User: The target is the acyl-CoA thioesterase YciA.

Target sequence: MSVNEANNPRFSGPPPVHGGEPGSHQRELVLRMMPMPSDANGNGDIFGGWIMAQVDIAGAVLPARIARGRITTVAVNQLIFKQAVSVSDLLSFYATVERIGTTSVTVHVEVYAERNPADPKTVKVTEANLTYVAIDRDGRPRPIVKAPAPAPAPLTGA

Starting minibinder: GSIRAVAVAASVPLSELSRLDEVRDKLRKRAEKLAEKILKENAERNLRADIGFVLLPAAGGDSLLLFAVVPFEEQ

Predicted structure:
Amino acid sequence: MSVNEANNPRFSGPPPVHGGEPGSHQRELVLRMMPMPSDANGNGDIFGGWIMAQVDIAGAVLPARIARGRITTVAVNQLIFKQAVSVSDLLSFYATVERIGTTSVTVHVEVYAERNPADPKTVKVTEANLTYVAIDRDGRPRPIVKAPAPAPAPLTGA
Amino acid sequence: GSIRAVAVAASVPLSELSRLDEVRDKLRKRAEKLAEKILKENAERNLRADIGFVLLPAAGGDSLLLFAVVPFEEQ
């Protein structure tokens, strides 16, 4: 992939690295699914490990693209749940890149539920900020390789 | 809606599983601090909070992800 492809307005090539610039309000749908009965705990709740795993999987989508390789989760700031999740919900996970560091990517994930086909609205279930680190084959942090900047045009002598 | 639960998480690389207890202890403190803030901000609701832990494979497969989950229940 040449550097000119990144800046070419006619380029229809590889998908974007993320849903926009860091700090962008443009979010990307990264995961859509319904919980299965096997995903519920013994009380029928889907708070436990299942939804946390899905948030982590959803959060990893954009960082994996940006890092162009293996990543691992190093931090989750917090999740705040204002709605219960049930087997009948259709869940949609949206992600926005918040920050790209030397070895890390922080994303914001929002989770929405569509419940009961007779109820047309979606409700926000939770949200989280997650940080992923790019790793090498040995599992150690590695720099995220940025696309090369175009070479500046030579200055002509005066 | 009203806050029903909060969660915080930390990861432990599979190469560093001996640190799991240390990570859990730090995570408990983070969860307690967050829960305490939520309880103060919602004092009129007379909430009760307990901490539970969940351990999962992290995305990418090289780590475990430990969650501290704090459901809030009205008294």

Model: All structures and effects on binding here are a prediction model's presumably reasonable guesses, not measurements.

User: Is this binder improved by A9M, L34P and L65F? Its A9 touches target V76, L34 touches Q78, and L65 touches D56 and T73.

Model: It appears not; predicted binding worsens sharply, and the starting design stays. No reliable bound arrangement emerges, so contacts cannot explain the loss. Proline may disrupt the binder's helix, or the larger side chains may crowd the interface.

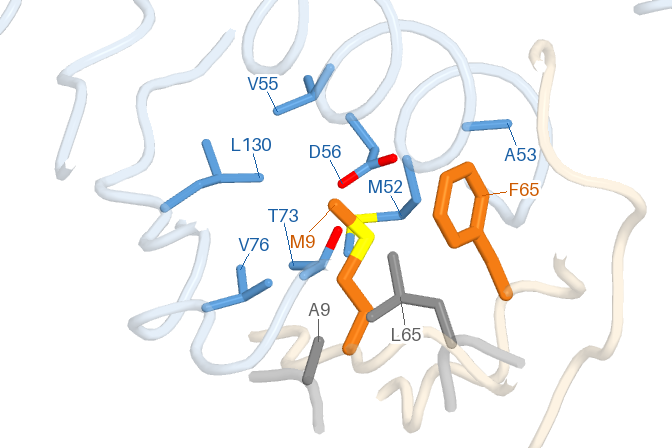
A9M and L65F near target D56, T73 and V76, with old side chains gray, new ones orange and target residues blue. Only one of the repeated predictions is pictured each time, with dashes for its possible hydrogen bonds; the text counts only contacts that most of the models share.

User: True or false: L34E with L56Y would favor binding. Binder L34 meets target Q78, while L56 lies against target G49, M52 and A53.

Model: False; predicted binding is about the same, so neither is kept. E34 still meets Q78. Y56 trades target M52 for W50 and hydrogen-bonds to its backbone, an exchange that may simply break even.

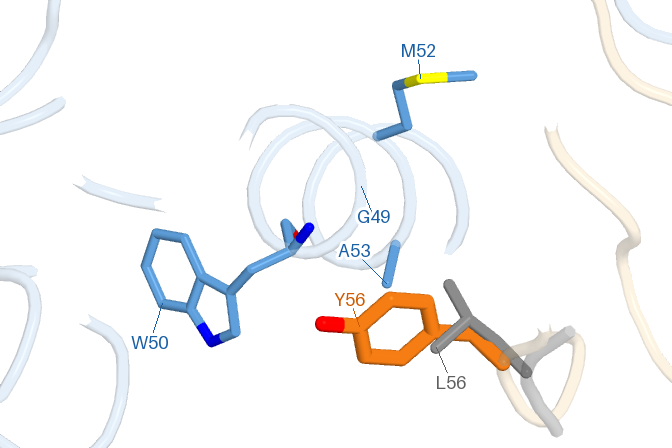
L56Y beside target G49, W50, M52 and A53.

User: I'm worried A9G and L34V might wreck binding, since the old side chains rest on target V76 and Q78, respectively. Should I be?

Model: No, they should enhance it greatly, making this the best design so far. G9 forms a backbone hydrogen bond with V76, while V34 only grazes Q78. Binder S11 gains a backbone bond to target V74, and binder L65 reaches V76. Losing the methyl group plausibly lets the binder's first strand pair more closely with the target's strand, though this mutant cannot separate the two changes.

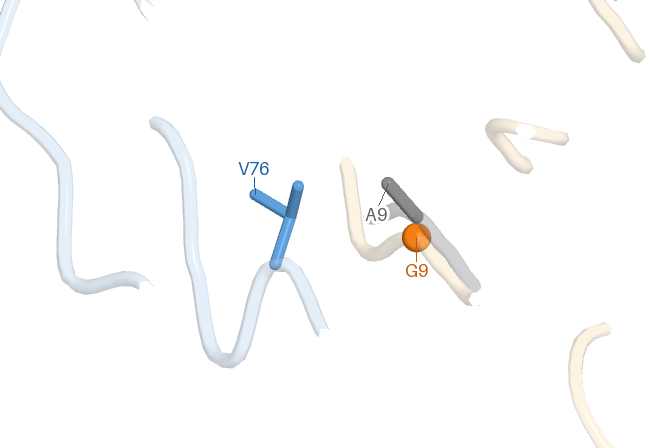
A9G beside target V76.

User: Where does the I3V, S15D, L56I mutant land relative to the best design so far? Binder I3 touches target I80, S15 has no lasting contact, and L56 touches M52 and A53.

Model: On par in the predictions, so it is set aside. V3 and I56 keep the same partners, as similar hydrophobic residues often do, and D15 sits in a loop without engaging the target.

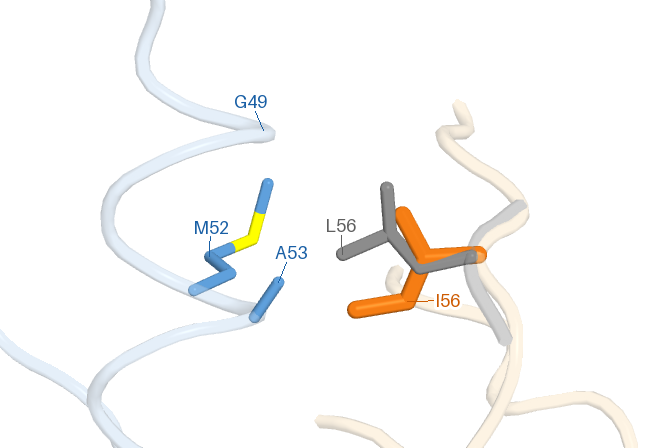
L56I beside target G49, M52 and A53.

User: Is the S2D, A10R, L56I version a better binder than the best design so far? Binder S2 grazes target K82, A10 skims V74, A75 and V76, and L56 touches M52 and A53.

Model: Yes, it is predicted to be better, and all three changes carry forward. R10 lies against A75, D2 brushes target F81 and K82, and I56 keeps its partners, although binder R30 loses its bond to the V76 backbone. Arginine's long side chain may add packing, and aspartate may complement K82's positive charge, but neither effect is isolated.

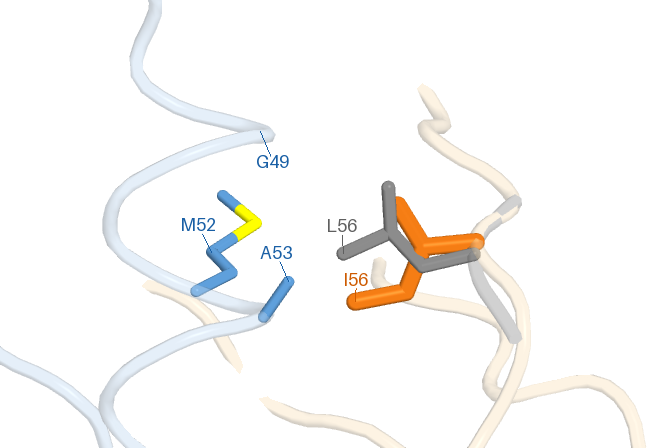
L56I with target G49, M52 and A53.

User: Is the binder improved by G52S and P71N? Neither strand position has a steady target contact.

Model: It appears not; predicted binding hardly moves, and both are dropped. The new residues do not engage the target either, which probably explains the tie.

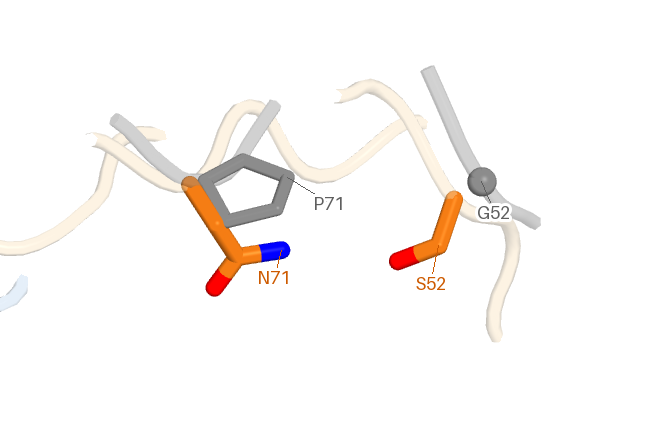
G52S and P71N, with no target residue close enough to draw.

User: True or false: F67L with E73T would favor binding over the best design so far. On the binder's fourth strand, F67 touches target M52 and V76, while E73 has no regular partner.

Model: True, by the predictions, and both are kept. L67 holds the same partners, and binder T73 has none. Binder A59 gains a backbone bond with target T73, while binder D62 loses its salt bridge to target R70. The smaller leucine may let the surfaces settle together.

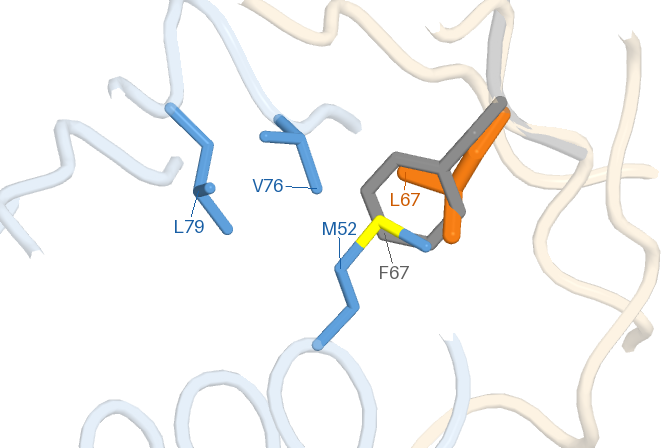
F67L beside target M52, V76 and L79.

User: Should I worry that G9A, I56L and A59V might wreck binding? Binder G9 bonds to target V76, and I56 touches M52 and A53. Binder loop residue A59 rests on target D56 and hydrogen-bonds to D56, T72 and T73.

Model: Yes, binding is predicted to worsen greatly, so none is kept. A9 retains its bond but presses on V76, L56 trades A53 for target G49, and V59 adds target I57 and A60. Meanwhile binder L65, L67 and V69 lose contact with target D56, V76 and M52, respectively. Extra bulk at 9 or 59 may prop the fourth strand away.

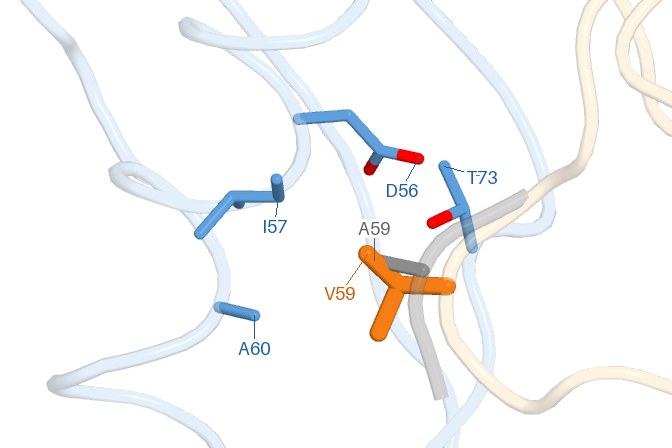
A59V beside target D56, I57, A60 and T73.

User: Where does A5V with G9M land against the best design so far? Binder A5 touches target F81 and pairs with its backbone, and G9 pairs with target V76.

Model: Far below it in predicted binding, so both are discarded. V5 keeps its F81 contacts. M9 touches target M52 and V76, but the backbone bonds from binder positions 9, 11 and 59 to target V76, V74 and T73 disappear. Methionine probably wedges the strands apart.

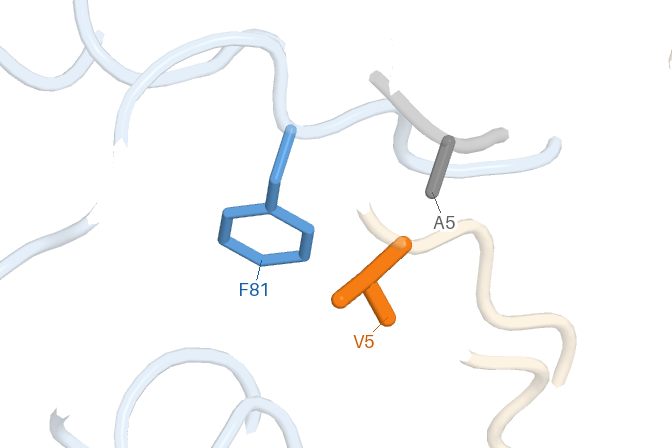
A5V beside target F81.

User: Is the I3V, D21P, D62P version a better binder? Binder I3 touches target I80, while D21 in the helix and D62 in a loop currently lack steady contacts.

Model: No, it is predicted to be on par, and the best design so far stands. V3 still touches I80, and binder A59 adds a hydrogen bond to target T73. Neither proline engages the target, which may be why they are tolerated.

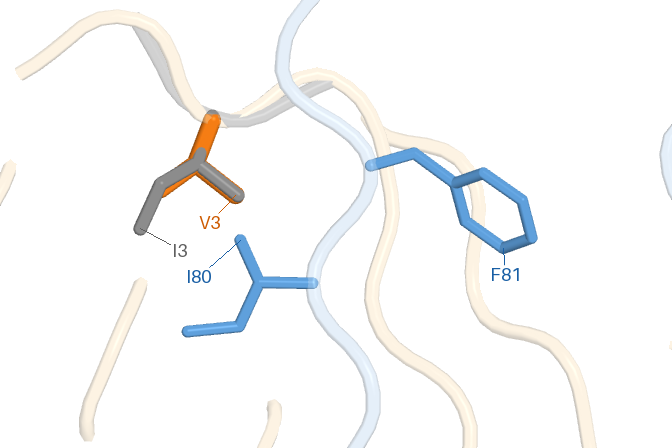
I3V beside target I80 and F81.

User: Is the binder improved by R30K and I56T? Its R30 reaches from the helix to bond with the backbone of target N77, and I56 covers target M52 and A53.

Model: It appears not; predicted binding worsens, and neither is kept. K30 only brushes N77, T56 has no lasting contact, and binder L65 leaves target D56 and T73. Threonine may be too small and polar for this patch of target helix, and lysine may replace arginine's hydrogen bonding poorly.

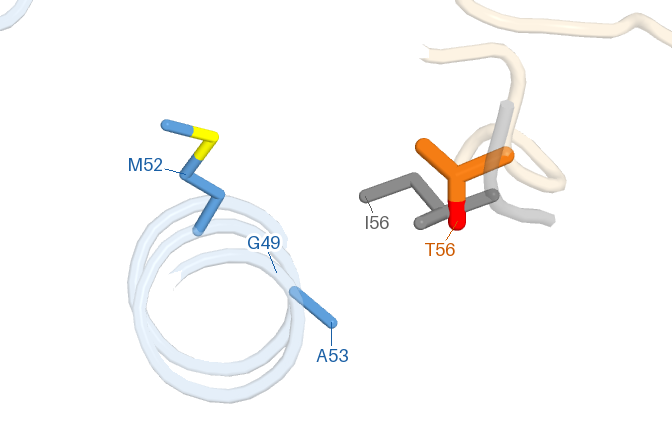
I56T near target G49, M52 and A53.

User: True or false: D2Q, R4S and S11V would favor binding. Binder D2 grazes target F81 and K82, while R4 pairs with F81 and lies along K82 and Q83. Binder S11 hydrogen-bonds to the backbone of target T73 and V74.

Model: False; they are expected to disfavor it and are dropped. Q2 stays peripheral, and S4 bonds to F81 but leaves K82 and Q83. V11 touches T73 and V74 and keeps its backbone pairing, but has no hydroxyl for serine's other bonds. Binder A59 also loses its backbone bond to target T73. Lost packing, lost hydrogen bonds or both could be responsible.

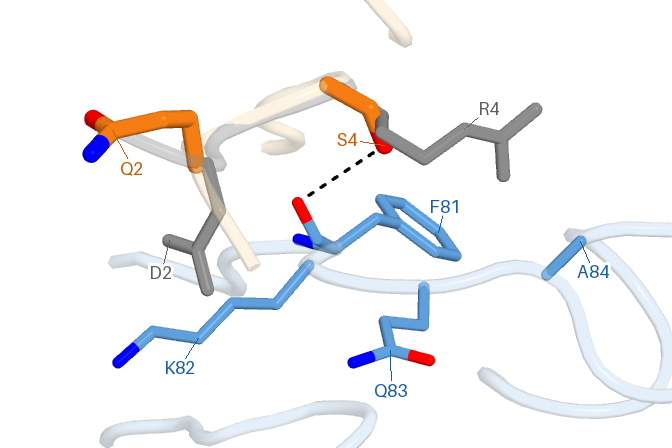
R4S and D2Q beside target F81, K82, Q83 and A84.

User: I'm worried I3V, L67F and P71N might wreck binding. Binder I3 touches target I80, L67 touches M52 and V76, and P71 has no steady partner. Should I be?

Model: Yes, binding is predicted to worsen, so none carries forward. The changed positions keep their contact patterns, but binder A59 loses its backbone bond to target T73 as binder D62 regains target R70. Since I3V and P71N each appear in neutral mutants, phenylalanine's bulk is the likeliest cause.

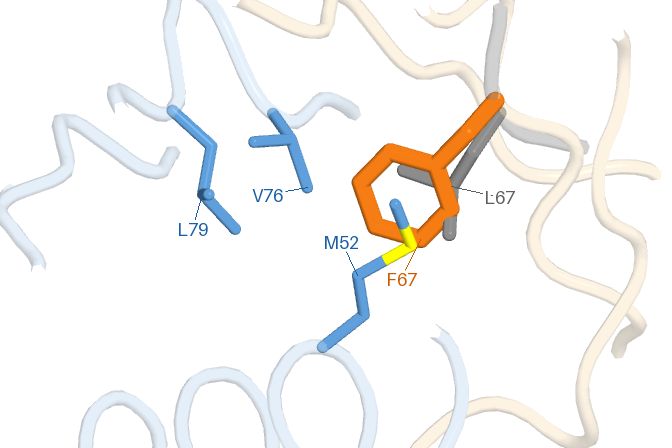
L67F beside target M52, V76 and L79.

User: Where does A7V with A58N land relative to the best design so far? Binder A7 pairs with the backbone of target L79, and A58 skims target D56, T72 and T73.

Model: On par, as modelled, so neither is adopted. V7 adds hydrophobic contacts with target M52, L79 and F81, and N58 hydrogen-bonds to T72. Losses may offset this, including binder A59's backbone bond to target T73 and binder L67's contact with target V76.

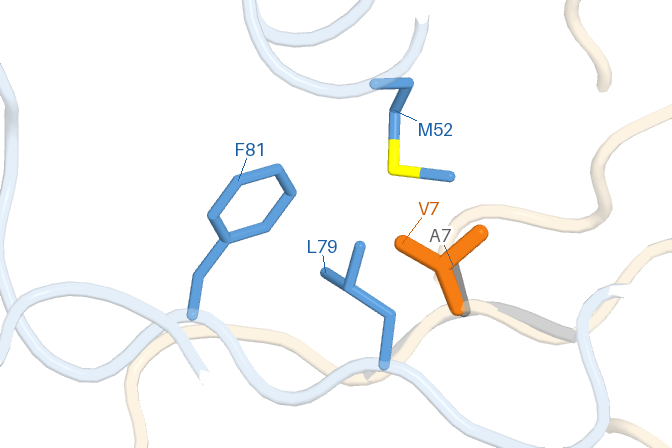
A7V beside target M52, L79 and F81.

User: Is the I3V, G9A version better than the best design so far? Binder I3 touches target I80, and G9 pairs with target V76.

Model: No, it is predicted to be a much poorer binder and is rejected. V3 keeps I80. A9 keeps its bond and presses against V76, but binder L65 and L67 lose V76, and binder V69 loses target M52. With I3V tolerated elsewhere, the added methyl at 9 probably acts as a spacer between the surfaces.

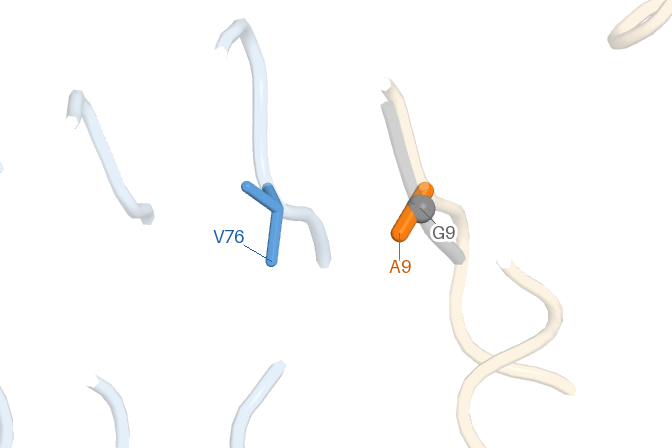
G9A beside target V76.

User: Is the binder improved by V6A, A7G and G9S? Its V6 touches target Q78, while A7 and G9 pair with target L79 and V76.

Model: It appears not; predicted binding falls steeply, and the changes are dropped. A6 only grazes target L79 and I80, G7 keeps its bond, and S9 touches V76 without backbone pairing. Binder L65 and L67 again lose V76. This fits crowding at 9, though a more flexible strand could contribute.

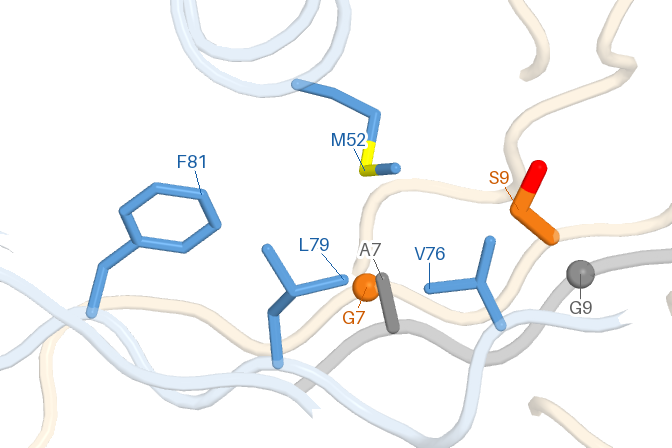
A7G and G9S beside target M52, V76, L79 and F81.

User: True or false: G61S with L67R would favor binding. Binder loop residue G61 brushes target I71 and T72, and L67 sits against target M52 and V76.

Model: False; they are predicted to disfavor it strongly, and neither is kept. There is no dependable complex to read contacts from. Burying arginine's charge against hydrophobic residues is a plausible cause, but losing the loop's glycine may also matter.

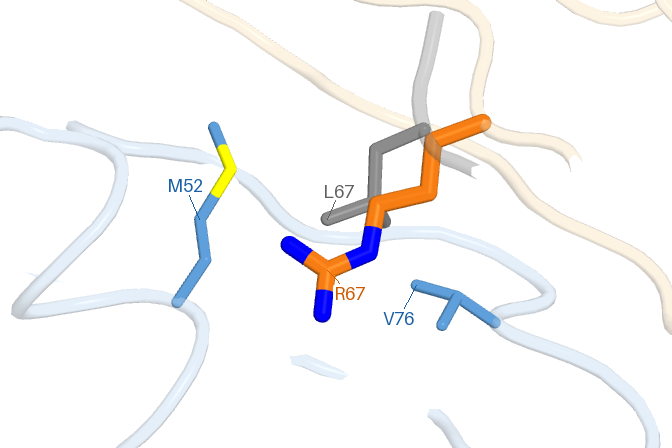
L67R near target M52 and V76.

User: Which design is best overall?

Model: The one carrying S2D, A9G, A10R, L34V, L56I, F67L and E73T, which is predicted to bind far better than the start, with a confidently modelled interface.

Final sequence: GDIRAVAVGRSVPLSELSRLDEVRDKLRKRAEKVAEKILKENAERNLRADIGFVLIPAAGGDSLLLLAVVPFTEQ

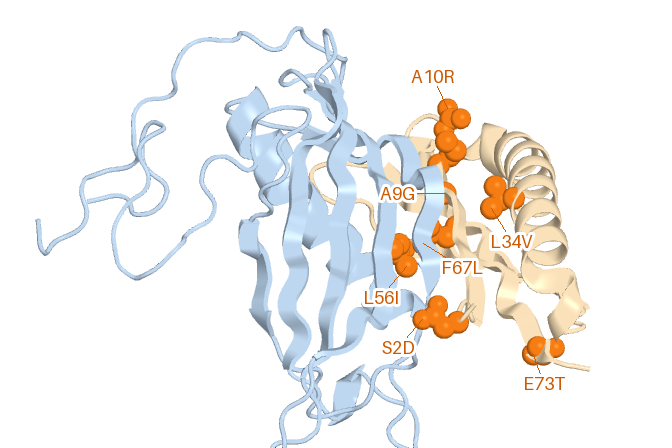
The final complex, with the target pale blue, the binder pale orange and side chains that differ from the start as orange spheres.

User: What does this target want from a binder?

Model: The predictions favor close strand pairing, with binder positions 4, 5, 7, 9 and 11 bonding to the target backbone between V74 and F81. Glycine at 9 is the clearest preference. Serine at 11 and arginines at 4, 10 and 30 appear to support the pairing, though none is tested alone.

Beside that strand, they favor medium-sized hydrophobic side chains: binder V54, I56, L65, L67 and V69 cover the patch around target M52, A53 and V76, while the backbone of binder A59 bonds to target D56, T72 and T73.

They argue against any side chain at binder position 9 and phenylalanine or arginine at 67, and more tentatively against threonine at 56 or proline at 34. Extra contacts, including the salt bridge to target R70, do not appear to repay a looser fit along the strand and hydrophobic patch.